User: A glutamate sits on a loop beside the strands of this site, on immunoglobulin-like and fibronectin type III domain-containing protein 1 from Clupeocephala.

The target is: MLLVGIKKKSKVPGVMITQYVEEIPEGKSHPDFTRKPIALTIQEGKLAIFKAICVGEPYPTVTWGRNNGEVTDPEKYQPKFDPNSLEHTLEMPNIKSEQADTYKCFAVNEFGKAVVTVMLNIIEVGYKKKKAQATTETR

The starting nanobody is: QVQLAESGGGLVQPGGSLRLSCSASGGDFDFFYMGWYRQAPGKQRELVASIQNGGGTTTNYADSVKGRFTISRDNVEKRVYLEMNNLKPEDTAVYYCNAIRYADYYWGQGTQVTVSS

Predicted starting complex, target first:
């Protein structure tokens, strides 16, 4: 039987979207997240880590993306996987302000996909404009 | 509409070596998570090796091929390679190139590898 993709959306839009074919063979399953990455607010220069755990048969491929660029520079983005805990992480050492973005975690197999959207906010340091005191100048 | 084309398969004796190549077109190659899968007769397709997108070198291997197979990529020539050493009869399969960006994924048509004395 030829399997044709049919999209089904979660009833919780904006947090996780799961799409899968309607006819999944016995013993197979579409991807799903059992632990979703959560939004982060991280001080500039610190380590930021998104974490996820997924299920599916065949076990899904997990990848990361962002809206305003690519998650490809190995100095900025270090995806990792622990086969014992099944935890996927995106480690972002020495976070820079330009990395503030909407990120996505994708889990994909031949029967479907699951996508979680998550925010990274960054608190800049070292470049402060004082606004706690107004300076009056005579003109 | 990424297009993938595998080459380098063939017949080889046990203990021999092959180098598979996959060319990619129709997309920004640097952005794809690339991989090799294989499917033996009567078995399900399985991951053999994968390599991170961009300039990264993070790789992953099936336990059955660790130490014998090496995945690499050339972002200038838009190719991914699988160097297969010390081949065994159980490595006999159709090998597929795979590319993933976001939730989309693409397959090549496959190249046959046969390890037989």
């Amino acid at each position: 039987m030829l399997l044709v993709g049919i999209k089904k959306k979660s009833k919780v839009p904006g947090v996780m979207i799961t799409q899968y074919v309607e006819e999944i063979p016995e013993g197979k399953s579409h991807p799903d997240f059992t632990r979703k990455p959560i939004a982060l607010t991280i001080q500039e220069g610190k380590l930021a880590i998104f974490k996820a755990i997924c299920v599916g048969e065949p076990y899904p491929t997990v990848t990361w993306g962002r809206n305003n660029g690519e998650v490809t520079d190995p100095e900025k983005y270090q995806p990792k996987f622990d086969p014992n805990s099944l935890e996927h992480t995106l480690e972002m050492p020495n976070i820079k302000s330009e990395q503030a973005d909407t990120y996505k975690c994708f889990a994909v197999n031949e029967f479907g996909k699951a996508v979680v959207t998550v925010m990274l906010n960054i608190i800049e340091v070292g470049y402060k404009k004082k606004k706690a005191q107004a300076t009056t100048e005579t003109r | 509409q990424v297009q993938l084309a595998e080459s380098g398969g063939g017949l080889v004796q046990p203990g021999g070596s092959l180098r598979l190549s996959c060319s990619a077109s129709g997309g920004d190659f640097d952005f794809f998570y690339m991989g090799w899968y294989r499917q033996a007769p009567g078995k399900q397709r399985e991951l053999v090796a994968s390599i991170q997108n961009g300039g990264g070198t993070t790789t992953n291997y099936a336990d059955s091929v660790k130490g014998r197979f090496t995945i690499s990529r050339d972002n200038v020539e838009k190719r991914v390679y699988l160097e297969m050493n010390n081949l065994k009869p159980e490595d006999t399969a159709v090998y597929y190139c795979n590319a993933i960006r976001y939730a989309d994924y693409y397959w090549g048509q496959g190249t046959q590898v046969t390890v037989s004395s």

How do they meet?

Advisor: That glutamate, the target's Glu70, meets the binder's Phe31, Arg101 and Tyr102, numbered sequentially rather than by an antibody scheme. Every structure and binding outcome here is computed from a modelled interface, not measured. Each mutant is compared with the baseline, the best design so far.

User: What does tryptophan in place of the binder's Ala103, in CDR3, do?

Advisor: Predicted binding is reduced. Alanine rests against the target's Phe106 and Lys113, but the mutant has no reliable placement, so its contacts offer no explanation.

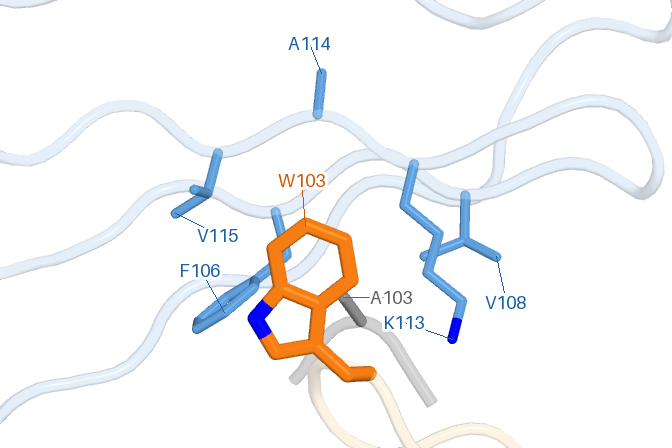
Tryptophan (orange) in place of Ala103 (gray), with target residues including Phe106 and Lys113 in blue. Throughout, dashed lines are the polar contacts of just the one model drawn; only those that persist from model to model count as bonds in the text.

User: And that mutation together with valine in place of Ile100 and arginine in place of Tyr102?

Advisor: Predicted binding is improved, and all three enter the baseline. Val100 keeps isoleucine's contact with the target's Thr61. Tyr102 hydrogen-bonds to the target's Thr63 and Glu70; Arg102 instead bonds to the backbone of Arg66 and Gly69 and pairs its charge with Glu70. Trp103 lies against the target's Phe106, Lys113 and Val115, with a backbone hydrogen bond to Lys113. Tryptophan's effect apparently depends on its neighbours, and no single mutation earns the credit.

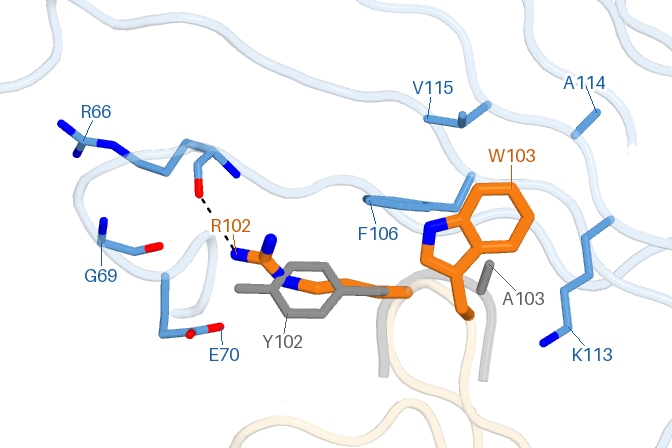
Arginine in place of Tyr102 and tryptophan in place of Ala103, with the target's Arg66, Glu70, Phe106 and Lys113.

User: What about lysine in place of Phe31, in CDR1?

Advisor: It scores below the baseline. Phenylalanine leans on the target's Glu70 and Thr72. Lysine gains a salt bridge to Glu70 but loses Thr72, while the binder's Arg102 loses its own bridge, suggesting that the charges compete.

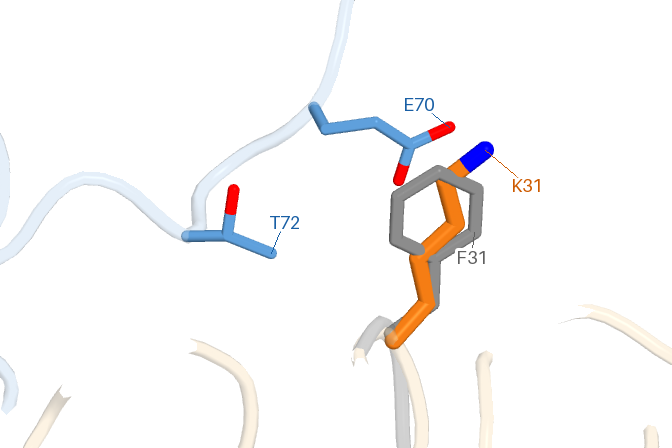
Lysine in place of Phe31, with the target's Glu70 and Thr72.

User: Proline in place of Tyr105, in CDR3?

Advisor: This is predicted to boost binding and is kept. Tyrosine sits against the target's Val108, which proline only grazes. Arg102 gains a backbone hydrogen bond to the target's Thr63 but loses its Glu70 bridge, and Trp103 loses its bond to the target's Lys113. Proline restricts the backbone and may favor a better loop shape.

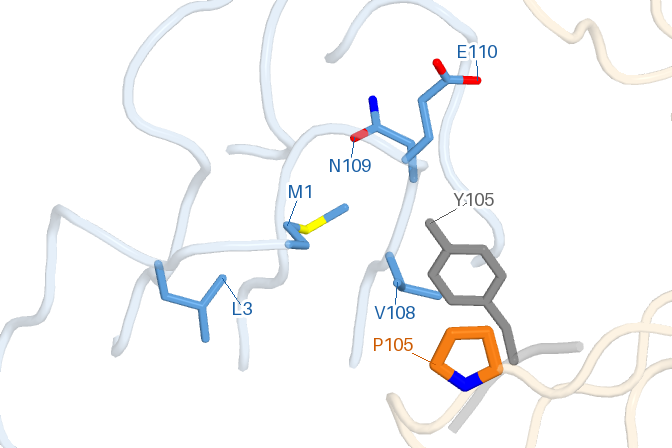
Proline in place of Tyr105, with the target's Val108, Asn109 and Glu110.

User: Alanine in place of Phe31?

Advisor: Predicted binding is reduced. Alanine loses the target's Glu70 and hardly reaches Thr72, so a methyl group seems too small to cover this loop.

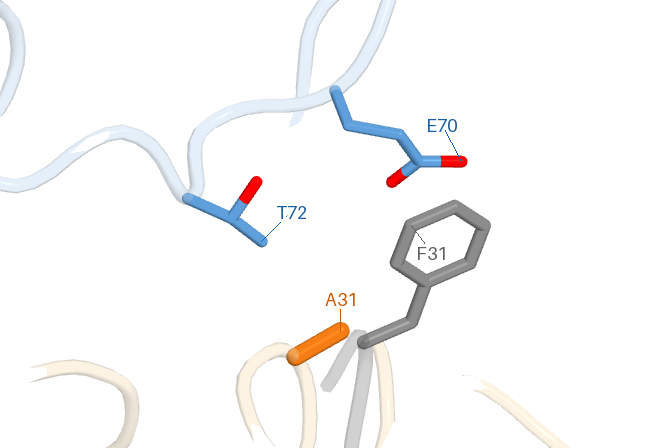
Alanine in place of Phe31, with the target's Glu70 and Thr72.

User: How does serine in place of Thr58, in CDR2, fare?

Advisor: It scores above the baseline and is carried forward. Both residues only brush the target's Pro79, so the contacts do not explain the gain.

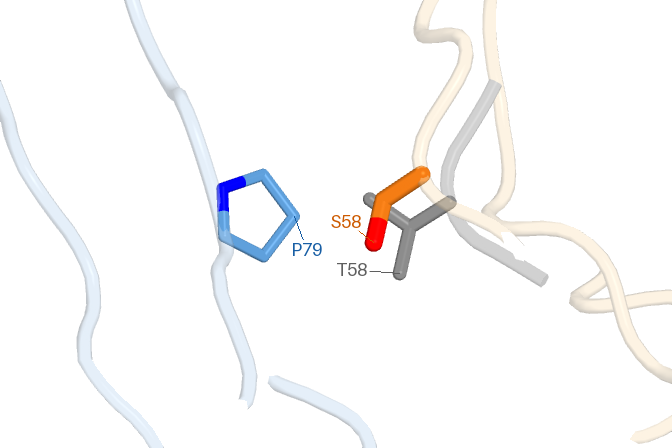
Serine in place of Thr58, with the target's Pro79.

User: Tyrosine in place of Val100?

Advisor: Predicted binding is greatly reduced. Valine nestles against the target's Thr61, whereas the mutant cannot be placed with confidence. The ring may be too large for that space.

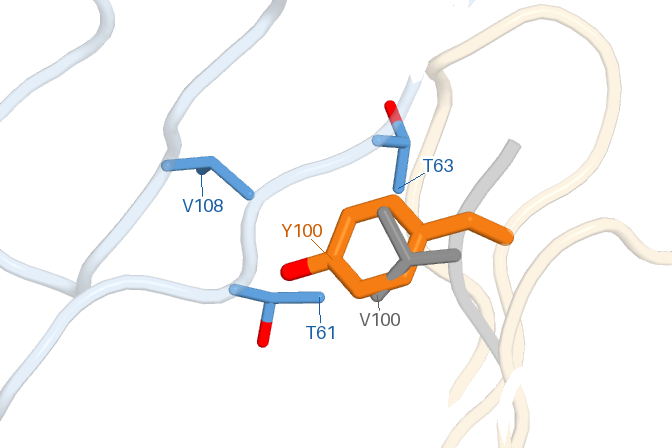
Tyrosine in place of Val100, laid onto the baseline's pose, with the target's Thr61, Thr63 and Val108.

User: Proline in place of Arg102?

Advisor: This is predicted to impair binding severely. Arginine hydrogen-bonds to the target's Thr63 and Arg66 and lies against Phe106. The mutant's position is uncertain, but proline lacks both a backbone NH and arginine's reach, which probably costs those bonds.

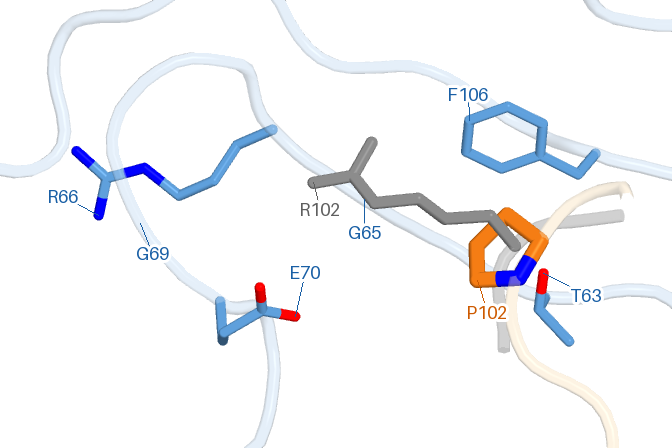
Proline in place of Arg102, laid onto the baseline's pose, with the target's Thr63, Arg66 and Phe106.

User: Leucine in place of Phe31?

Advisor: Predicted binding is essentially unchanged, and phenylalanine stays. Leucine keeps contact with the target's Glu70, though not Thr72. Beside the lysine and alanine mutants, this suggests that hydrophobic bulk matters more than aromaticity.

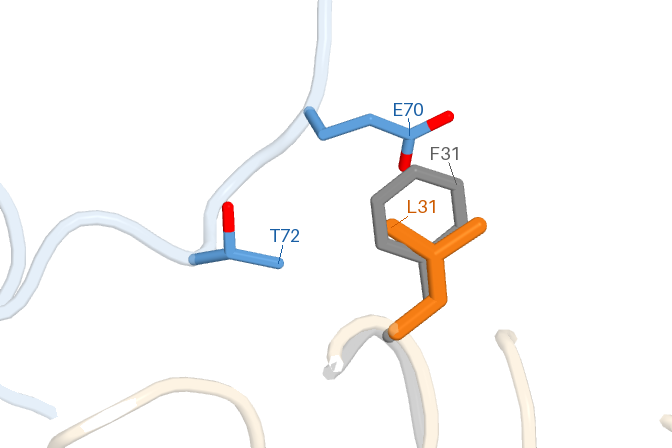
Leucine in place of Phe31, with the target's Glu70 and Thr72.

User: What happens with tyrosine in place of Arg101, in CDR3?

Advisor: The mutant scores far below the baseline. Arginine forms a salt bridge with the target's Glu70, which neutral tyrosine cannot replace. That is a likely cause, though no dependable pose confirms it.

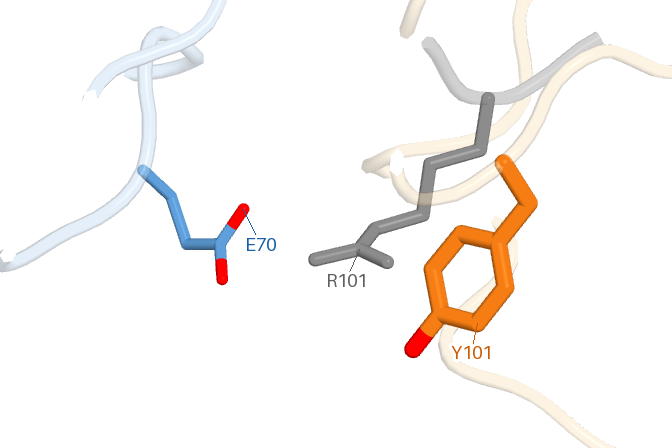
Tyrosine in place of Arg101, with the target's Glu70.

User: Threonine in place of Arg102?

Advisor: It is predicted to diminish binding sharply, and no clear pose emerges. Unlike proline, threonine retains a backbone NH, so arginine's long side chain, reaching the target's Arg66 and Phe106, appears important in itself.

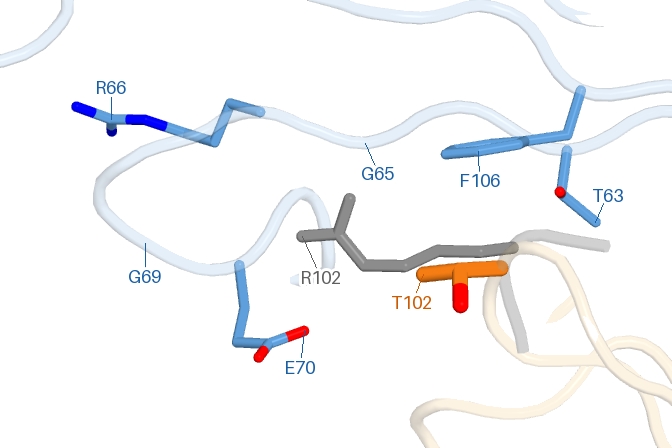
Threonine in place of Arg102, with the target's Thr63, Arg66 and Phe106.

User: Threonine in place of Gly55, in CDR2?

Advisor: Predicted binding is reduced. Either residue merely skims the target's Thr72 and Pro74, leaving the loss unexplained by contacts. The loop may need glycine's backbone freedom.

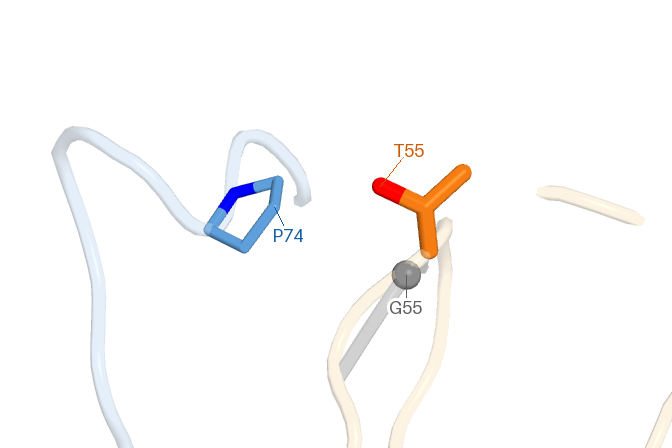
Threonine in place of Gly55, with the target's Pro74.

User: How about combining tryptophan in place of Gly55, asparagine in place of Val100 and lysine in place of Arg101?

Advisor: This mutant scores far below the baseline and has no trustworthy placement. It adds bulk near the target's Thr72, puts a polar group where valine meets Thr61, and shortens Glu70's charged partner. Any of these could contribute.

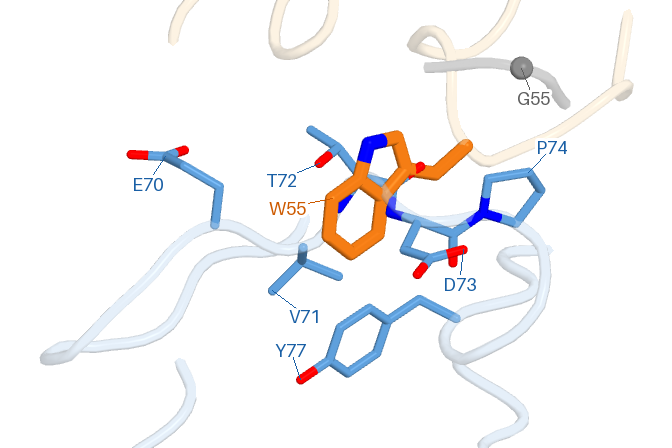
Tryptophan in place of Gly55, laid onto the baseline's pose, with the target's Thr72 and Pro74.

User: Threonine in place of Tyr33, in CDR1?

Advisor: Predicted binding is greatly reduced. Tyrosine presses against the target's Thr63, which threonine scarcely reaches, and the binder's Asn53 loses its hydrogen bond to the target's Val71 backbone. The ring may both fill space and support CDR2.

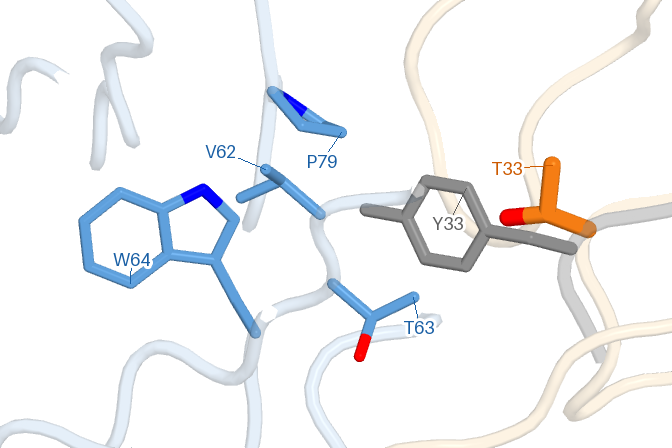
Threonine in place of Tyr33, with the target's Thr63 and Pro79.

User: And tryptophan in place of Tyr33?

Advisor: That is predicted to impair binding, though less than threonine. Tryptophan keeps the target's Thr63 and adds Pro79, so lost contact is not the explanation. Tyrosine's size or shape may simply fit better.

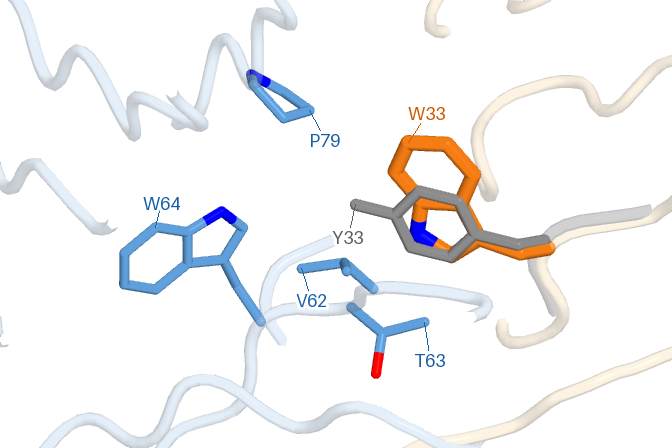
Tryptophan in place of Tyr33, with the target's Thr63 and Pro79.

User: Glutamine in place of Asn53, in CDR2?

Advisor: This is predicted to improve binding and joins the baseline. Asparagine bonds to the target's Val71 backbone and touches Thr72. Glutamine, one carbon longer, bonds to the backbones of both Val71 and Trp64 and rests against Trp64.

Elsewhere, the binder's Tyr33 gains contact with Thr61, its Gln52 bonds to the Val62 backbone, and its Gly55 pairs backbone to backbone with Thr72, while its Tyr37 loses a hydrogen bond to Thr61. The extra reach seems to seat CDR2 better.

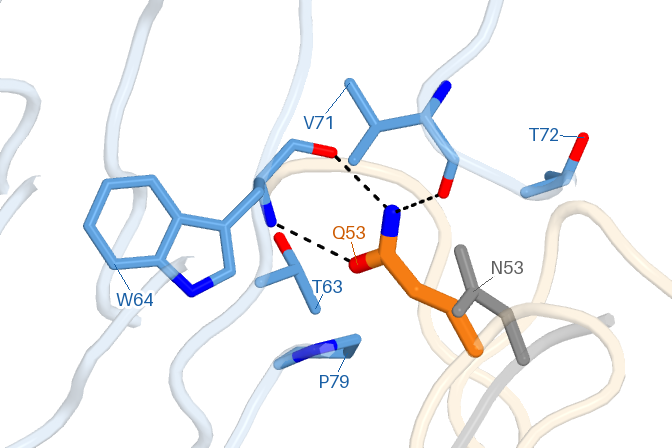
Glutamine in place of Asn53, with the target's Trp64, Val71 and Thr72.

User: Which design is best overall?

Advisor: That glutamine mutant, which also carries Ser58, Val100, Arg102, Trp103 and Pro105. Its predicted binding is far above the starting design's, and its interface is modelled with confidence.

Its sequence is: QVQLAESGGGLVQPGGSLRLSCSASGGDFDFFYMGWYRQAPGKQRELVASIQQGGGTSTNYADSVKGRFTISRDNVEKRVYLEMNNLKPEDTAVYYCNAVRRWDPYWGQGTQVTVSS

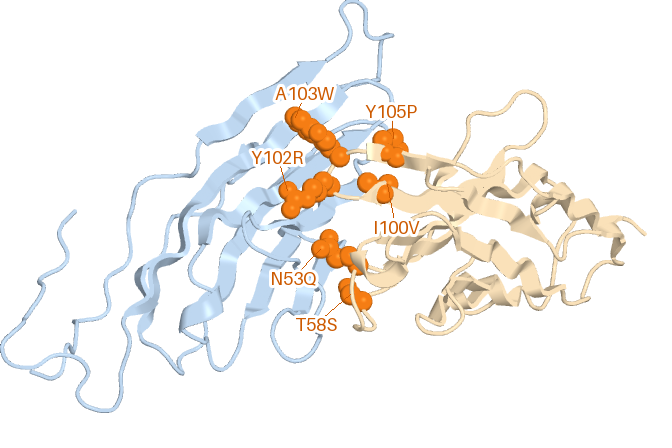
The final complex, with the target pale blue, the binder pale orange and the side chains that differ from the start as orange spheres.

User: What does this target want from a binder?

Advisor: In CDR3, the predictions favor a compact hydrophobic residue at 100 against the target's Thr61 and Thr63, arginine at 101 to pair with Glu70, and arginine at 102 to reach Phe106 and the Arg66 backbone. In that setting, tryptophan at 103 covers the target's Phe106 and Lys113 through Val115, and proline suits 105.

In CDR1, they favor a bulky hydrophobic residue at 31 and tyrosine at 33. In CDR2, they favor glutamine at 53 to bond with the target's backbone, glycine at 55 and serine at 58.

They disfavor a large ring at 100, tyrosine at 101, short side chains at 102, and tryptophan at 103 without its accompanying mutations. They also weigh against shrinking 31 or 33, enlarging 33 or 55, and offering Glu70 another positive charge from position 31.